Researcher: The target is an HMA domain-containing protein from Bacteroidota, possibly just one domain of it.

Target sequence: MISIFKTNIQTGVELNKIAQHLNNLLSGATWSVDLTDSDKILRIDSSVDKIGDAVSLLTRYGFNCENLQNFYAPPVW

The binder is an antibody Fv, with heavy (HC) and light (LC) chains each numbered sequentially.

Starting sequences: VH: QVQLVQSGAEVKKPGASVKVSCKAFGYTFTSANIHWVRQAPGQGLEWVGWIKPNRGGTNYAQKFQGRVTMTRDTSISTAYMELSRLRSDDTAVYYCARRDIMLSAFDIWGQGTMVTVSS VL: DIQMTQSPSSVSASVGDRVTIACRASESLYNDVNWYQQRPGKAPQLLIYAANKLQSGVPSRFSGSGSGTDFTLTINSLQPEDFATYYCQQGLYKELTFGGGTKLEIK

Computed backbone of the complex, before any changes:
């Protein structure tokens, strides 16, 4: 499952405040951030639904987090 | 079939401008940012900037700020990059590429447009 | 600006060989590295996204690894079509940057 979020993370310094928490939350999954995009996109690739956890995590650290789109990952064969 | 098709090669004099087009096929044009990447002969890849097609927002590399303008026409699914005050070191192949939001990567590239700047 | 240092700049190898290409970032990219293949006269093509995820249609002899600042692309059992230039790319920071490229030539 790939989940796409709009955030207000502006810098690598801000991202660093939550990066380890993202790593812990997403153990066994991957995440990436696009700070070049005006929507400051957070992308999460996980076998289980992490939408609520991601929103809660970012909100706890003072960031906005809005789920925009969700995709099912291609089957692993 | 998803693809990006670019306009043909251009030869320009120093000080002129060039406008390269990039037409999208086979996907919803407004669903992904269009990036522009150039490659001078025998050199690596250099990011120029992006346009967000639905509202026309842009982000340019600092090196090109003030010389590049990216636009689009959503009615014909086409992005444009205009580079002004050309100089000989702007000679390069200019690519457009889609940054797929699912992959966060350039999954589809145009064929490239050679722009030659010579006196 | 984020510097992406790619090594080696060129490598000569034979069909059937295993090749490893390194990419080092000046700051942590976490997992935000993509790899592209460019054959002569052609546009780049996506191989790997998010450091280690294989793009659809890419042969399984390609793999990516690493996180943080150090990333690798590995090609197992080289094929004739693999002789090309390879680029890493950071997708995290405001100005996207590419590595300098690694040209893979037939021995």
């Amino acid at each position: 499952m790939i989940s796409i979020f709009k955030t207000n993370i502006q810098t690598g310094v801000e991202l660093n405040k939550i990066a380890q928490h993202l790593n812990n939350l997403l153990s066994g999954a991957t995440w990436s951030v696009d700070l070049t995009d005006s929507d400051k996109i957070l992308r999460i690739d996980s076998s289980v639904d992490k939408i609520g956890d991601a929103v809660s995590l970012l909100t706890r650290y003072g960031f906005n987090c809005e789920n925009l789109q969700n995709f099912y990952a291609p089957p692993v064969w | 079939q998803v693809q990006l098709v670019q306009s043909g090669a251009e030869v320009k004099k120093p000080g002129a401008s060039v406008k390269v087009s990039c037409k999208a096929f086979g996907y919803t044009f407004t669903s992904a940012n269009i990036h522009w990447v150039r490659q001078a002969p025998g050199q690596g890849l250099e990011w120029v900037g992006w346009i967000k097609p639905n509202r026309g927002g842009t982000n340019y590399a600092q090196k090109f700020q003030g010389r590049v303008t990216m636009t689009r026409d959503t009615s014909i699914s086409t992005a444009y990059m205009e580079l002004s005050r050309l100089r000989s070191d702007d000679t390069a192949v200019y690519y457009c590429a889609r940054r797929d939001i699912m992959l966060s990567a350039f999954d589809i590239w145009g064929q490239g447009t050679m722009v030659t700047v010579s006196s | 600006d984020i510097q992406m240092t790619q090594s080696p700049s060129s490598v000569s190898a034979s069909v059937g060989d295993r090749v490893t290409i390194a990419c080092r970032a000046s700051e942590s990219l976490y997992n935000d590295v993509n790899w592209y293949q460019q054959r002569p006269g052609k546009a780049p093509q996506l191989l790997i996204y998010a450091a280690n995820k294989l793009q659809s249609g890419v042969p399984s002899r390609f793999s990516g690894s690493g996180s943080g600042t150090d990333f690798t692309l590995t090609i197992n059992s080289l094929q004739p079509e693999d002789f090309a230039t390879y680029y890493c790319q950071q997708g995290l920071y405001k100005e996207l940057t590419f590595g300098g490229g690694t040209k893979l030539e037939i021995k």

Where is the site?

Modeller: It spans a helix bearing Leu15, strands including Ile2, Ile4, Thr30 to Asp34 and Phe71, and an acidic loop from Leu35 to Asp39. Binder residues carry HC or LC here, and unprefixed residues are the target's. The structures and binding effects, however plausible, are computed rather than measured.

Researcher: What does HC Arg99Tyr do in CDR-H3?

Modeller: It is predicted to diminish binding greatly. HC Arg99 forms a salt bridge with Asp34, which uncharged tyrosine cannot replace. That is a likely cause, though the design yields no reliable pose to inspect.

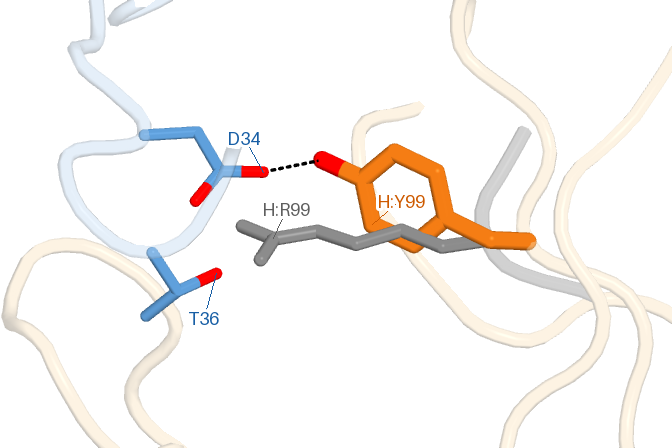
HC Arg99Tyr near Asp34 and Thr36, with the old side chain gray, the new one orange and target residues blue. These views use one predicted model apiece and draw its polar contacts as dashes; some don't hold up in repeat predictions, and the text doesn't count them.

Researcher: And HC Met102Arg/LC Lys53Arg?

Modeller: The calculation strongly favors this design, which becomes the baseline. In CDR-H3, HC Arg102 keeps methionine's packing against Ile2 and Phe71, though not Pro74. In CDR-L2, LC Arg53 forms a salt bridge with Asp45, which lysine only grazed. LC Tyr93 and LC Lys94 also gain packing on the target loop. Neither change can be credited alone.

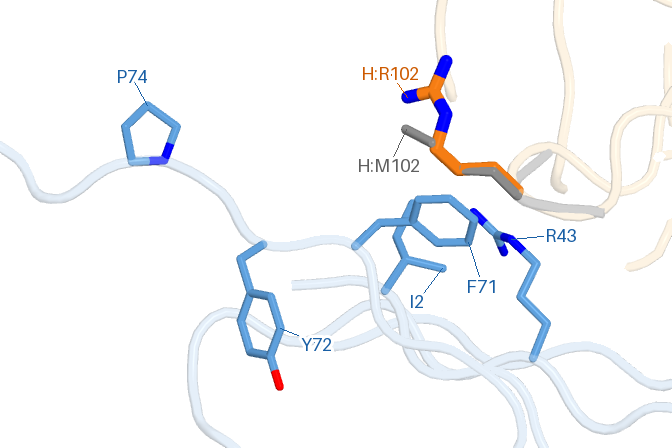
HC Met102Arg beside Ile2, Arg43, Phe71 and Pro74.

Researcher: What about HC Asn33Lys in CDR-H1?

Modeller: It is predicted to be neutral, so the baseline stays. A hydrogen bond to Asp37 gives way to salt bridges with Asp34 and Asp37, while HC Arg102 loses its packing against Ile2. That loss, or the cost of stripping water from lysine, may offset the new attraction.

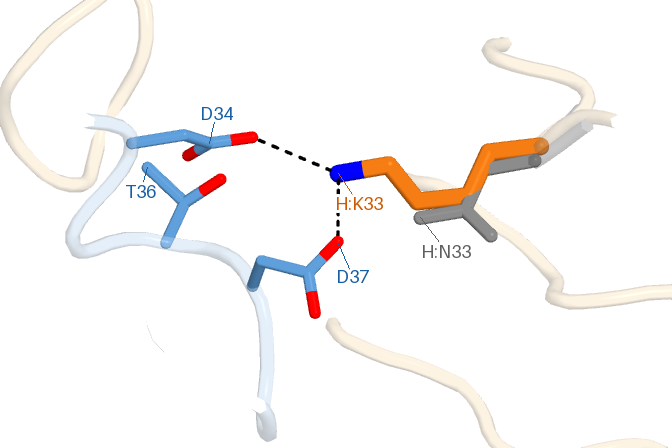
HC Asn33Lys with Asp34, Thr36 and Asp37.

Researcher: How does HC Ser104Gly fare in CDR-H3?

Modeller: It is predicted to boost binding and joins the baseline. Serine only brushes Ser32 and Arg43, and glycine only Arg43. However, the backbone hydrogen bond to Arg43 shifts from HC Arg102 to HC Ile101, suggesting that small, flexible glycine lets the loop settle differently.

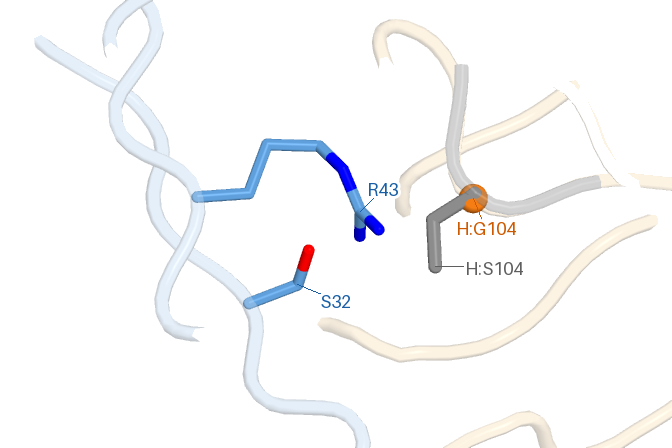
HC Ser104Gly near Ser32 and Arg43.

Researcher: And LC Asp32Thr/Leu92Trp, in CDR-L1 and CDR-L3?

Modeller: The pair is strongly disfavored by the calculation. LC Thr32 still rests against Ser32 and adds a hydrogen bond to the Val33 backbone. LC Trp92 keeps leucine's backbone bond with Leu35 and its packing against Leu15 and Val33, but stops packing against Leu35. The bulky ring may fit this hydrophobic patch poorly, though either change could be responsible.

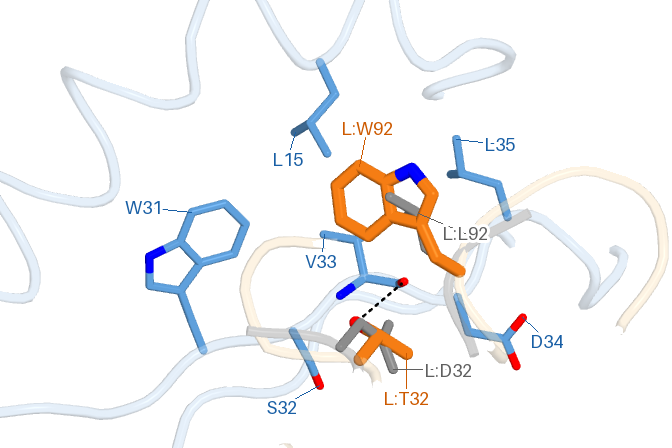
LC Asp32Thr/Leu92Trp with Leu15, Ser32, Val33 and Leu35.

Researcher: What happens with HC Ile101Ser/LC Leu92Asn?

Modeller: This design is predicted to be severely deleterious, and its placement is uncertain. In the baseline, HC Ile101 lies against Ile4 and Phe71, and LC Leu92 against Leu15, Val33 and Leu35. Small polar replacements presumably cover these hydrophobic patches poorly.

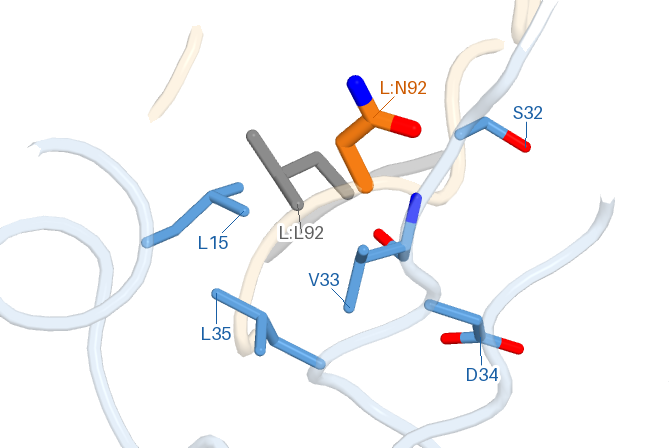
LC Leu92Asn near Leu15, Val33 and Leu35.

Researcher: And HC Ile101Trp alone?

Modeller: It is predicted to diminish binding sharply. Tryptophan still meets Ile4 and reaches Ile41 and Leu68, but loses Phe71 and the backbone bond to Arg43. Shape seems to matter at this CDR-H3 position, as well as hydrophobicity.

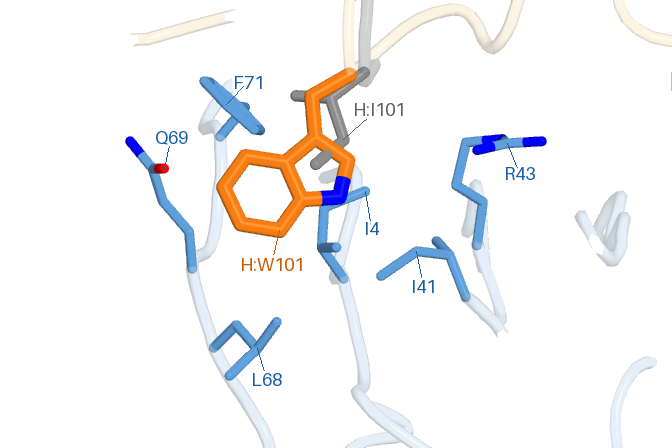
HC Ile101Trp among Ile4, Ile41, Arg43, Leu68 and Phe71.

Researcher: What does HC Arg102Pro do?

Modeller: The calculation disfavors it, so arginine stays. Proline preserves the packing against Ile2 and Phe71, leaving the result unexplained locally. Its ring may constrain the loop, and elsewhere HC Trp50 loses a hydrogen bond to Thr36.

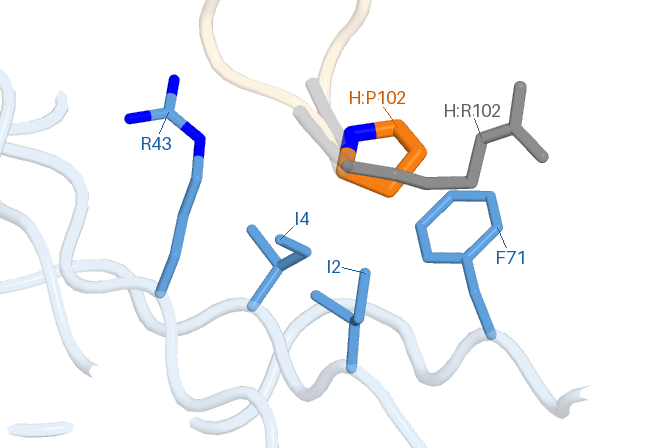
HC Arg102Pro beside Ile2, Ile4, Arg43 and Phe71.

Researcher: How about HC Asn33Leu/Gly104Ser?

Modeller: Together they are predicted to be highly deleterious. Leucine cannot make asparagine's hydrogen bond to Asp37, and the backbone bond to Arg43 moves back from HC Ile101 to HC Arg102. Undoing the favored glycine probably contributes, but each change's share is unknown.

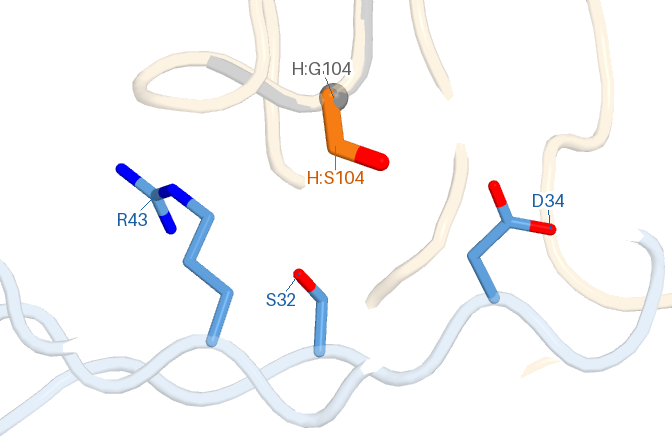
HC Gly104Ser near Ser32, Asp34 and Arg43.

Researcher: And LC Asp32Phe?

Modeller: It is heavily disfavored by the calculation. Phenylalanine extends aspartate's packing from Ser32 to Trp31 and Val33, but LC Tyr30 loses its packing against Trp31, and LC Asn31 its hydrogen bond to that residue's backbone. The ring appears to displace its CDR-L1 neighbors.

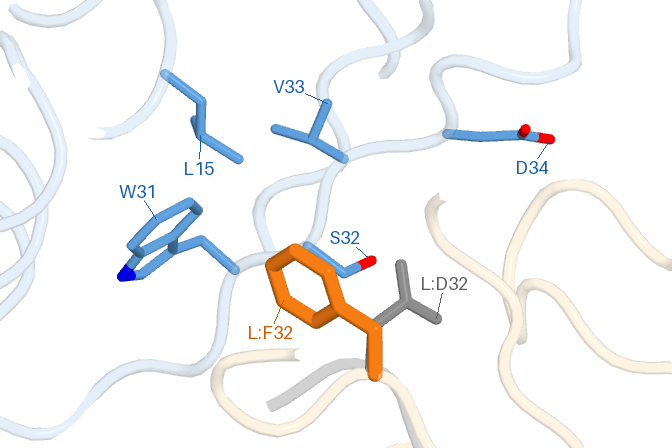
LC Asp32Phe with Trp31, Ser32 and Val33.

Researcher: What comes of HC Asn33Thr?

Modeller: It is predicted to be neutral and is not kept. Threonine makes no stable target contact, so the Asp37 hydrogen bond seems dispensable. HC Trp50 also loses a bond to Thr36, while HC Lys52 gains one to Ser38, perhaps compensating.

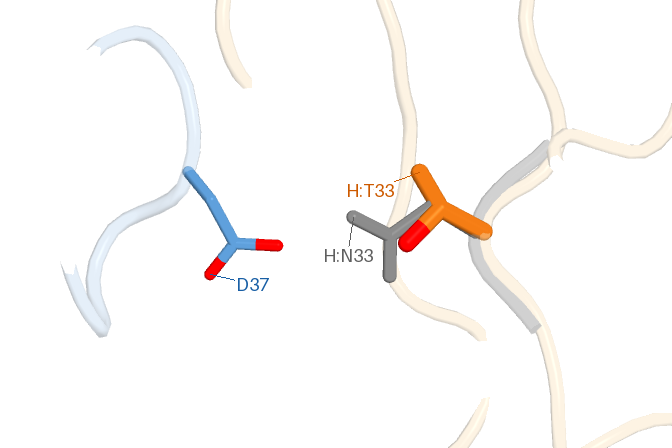
HC Asn33Thr near Asp37.

Researcher: And LC Leu92Phe?

Modeller: This change is predicted to diminish binding. Phenylalanine retains leucine's contacts and adds Gly12, but LC Tyr93 shifts from Gly12 to Thr11. Thr36 also loses packing from LC Lys94 and a hydrogen bond from HC Trp50. The extra bulk may unsettle the surrounding interface.

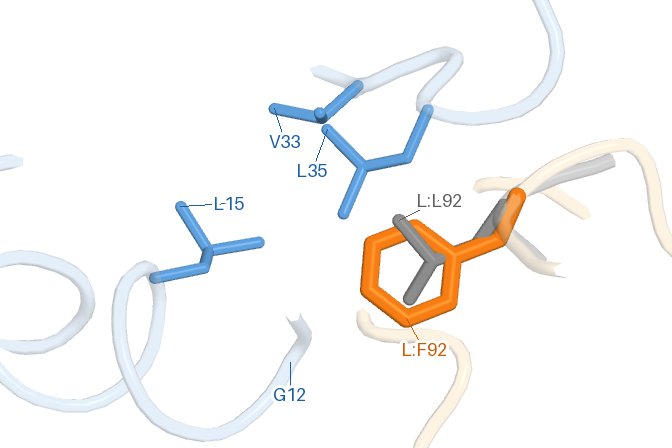
LC Leu92Phe among Gly12, Leu15, Val33 and Leu35.

Researcher: What about LC Arg53Lys/Lys94Thr?

Modeller: The pair is predicted to be beneficial and becomes the baseline. The restored LC Lys53 keeps arginine's salt bridge with Asp45 and hydrogen bond to Thr30, and adds packing against Thr30. In CDR-L3, LC Thr94 still lies against Thr36 and gains a backbone hydrogen bond to it. Either gain could matter.

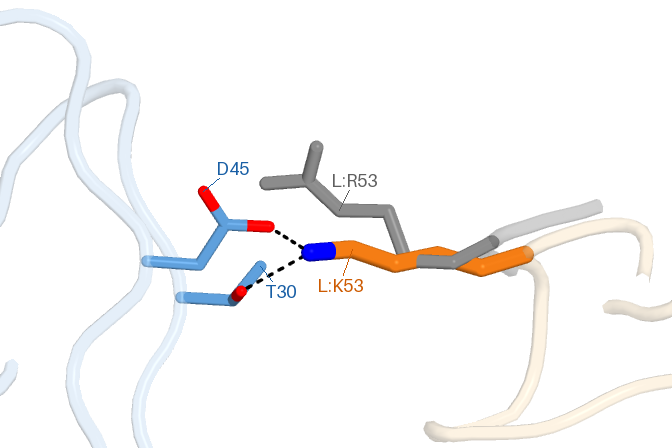
LC Arg53Lys beside Thr30 and Asp45.

Researcher: How does HC Arg99Asn/LC Asp32Trp fare?

Modeller: The calculation strongly disfavors it and gives no dependable pose. Asparagine cannot keep the Asp34 salt bridge, and tryptophan may crowd a spot where aspartate only skims Ser32 and Val33.

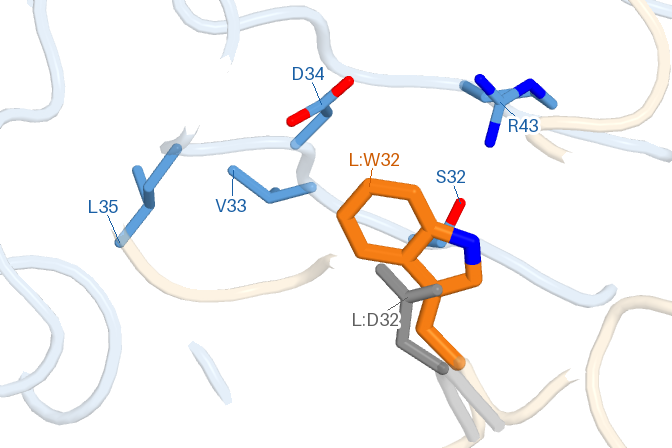
LC Asp32Trp near Ser32, Val33 and Asp34.

Researcher: And HC Arg99Asn/Arg102Leu?

Modeller: This design is predicted to diminish binding greatly. HC Asn99 scarcely reaches Asp34, so the salt bridge is gone. HC Leu102 keeps Phe71 but loses Ile2, and HC Ile101 loses Phe71. The causes are entangled, but the result fits the other replacements of HC Arg99.

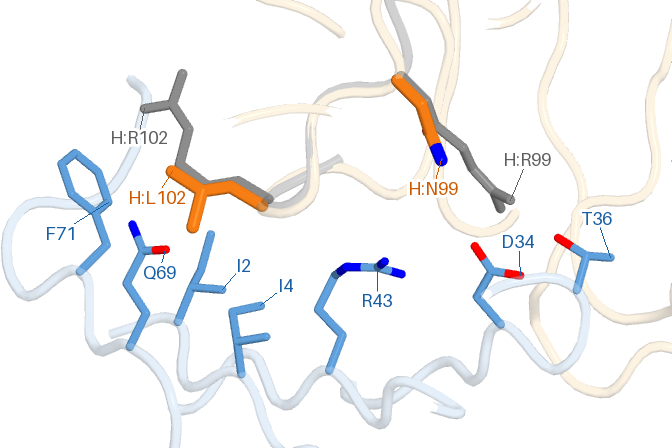
HC Arg99Asn/Arg102Leu with Ile2, Asp34, Arg43 and Phe71.

Researcher: Which design is best overall?

Modeller: The current baseline, which the calculation strongly favors over the start, with a confidently modelled interface. It carries HC Met102Arg/HC Ser104Gly/LC Lys94Thr, with LC Lys53 back as it began.

Final sequences: VH: QVQLVQSGAEVKKPGASVKVSCKAFGYTFTSANIHWVRQAPGQGLEWVGWIKPNRGGTNYAQKFQGRVTMTRDTSISTAYMELSRLRSDDTAVYYCARRDIRLGAFDIWGQGTMVTVSS VL: DIQMTQSPSSVSASVGDRVTIACRASESLYNDVNWYQQRPGKAPQLLIYAANKLQSGVPSRFSGSGSGTDFTLTINSLQPEDFATYYCQQGLYTELTFGGGTKLEIK

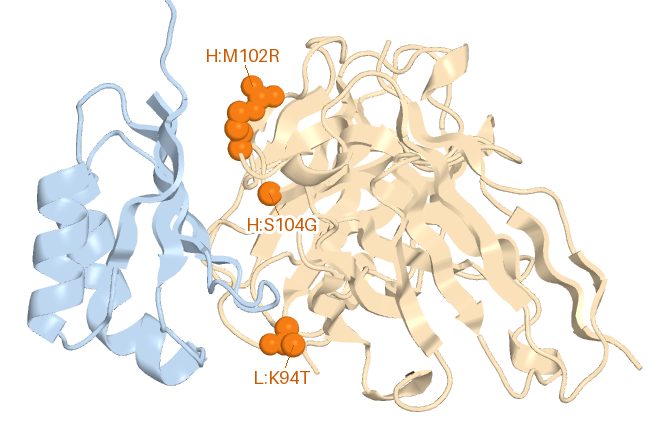
The final complex, with the target pale blue, the binder pale orange and side chains that differ from the start as orange spheres.

Researcher: What does this target want from a binder?

Modeller: The predictions favor a positive charge facing Asp34, supplied by HC Arg99, and medium-sized aliphatic side chains on two hydrophobic patches: HC Ile101 on Ile4, Ile41 and Phe71, and LC Leu92 on Leu15, Val33 and Leu35. They also favor flexible HC Gly104, and HC Arg102 over proline beside Ile2 and Phe71.

Around that core, the preferred design pairs LC Lys53 with Asp45 and LC Thr94 with Thr36. HC Trp50, HC Lys52 and HC Asn59 hold the acidic loop and LC Tyr30 covers the helix, though these four are never varied. HC Asn33 tolerates lysine or threonine without predicted gain.

The calculation argues against removing HC Arg99, making both aliphatic anchors polar, or putting aromatic rings in place of HC Ile101, LC Leu92 or LC Asp32. A larger side chain can add contacts of its own while costing its neighbors theirs.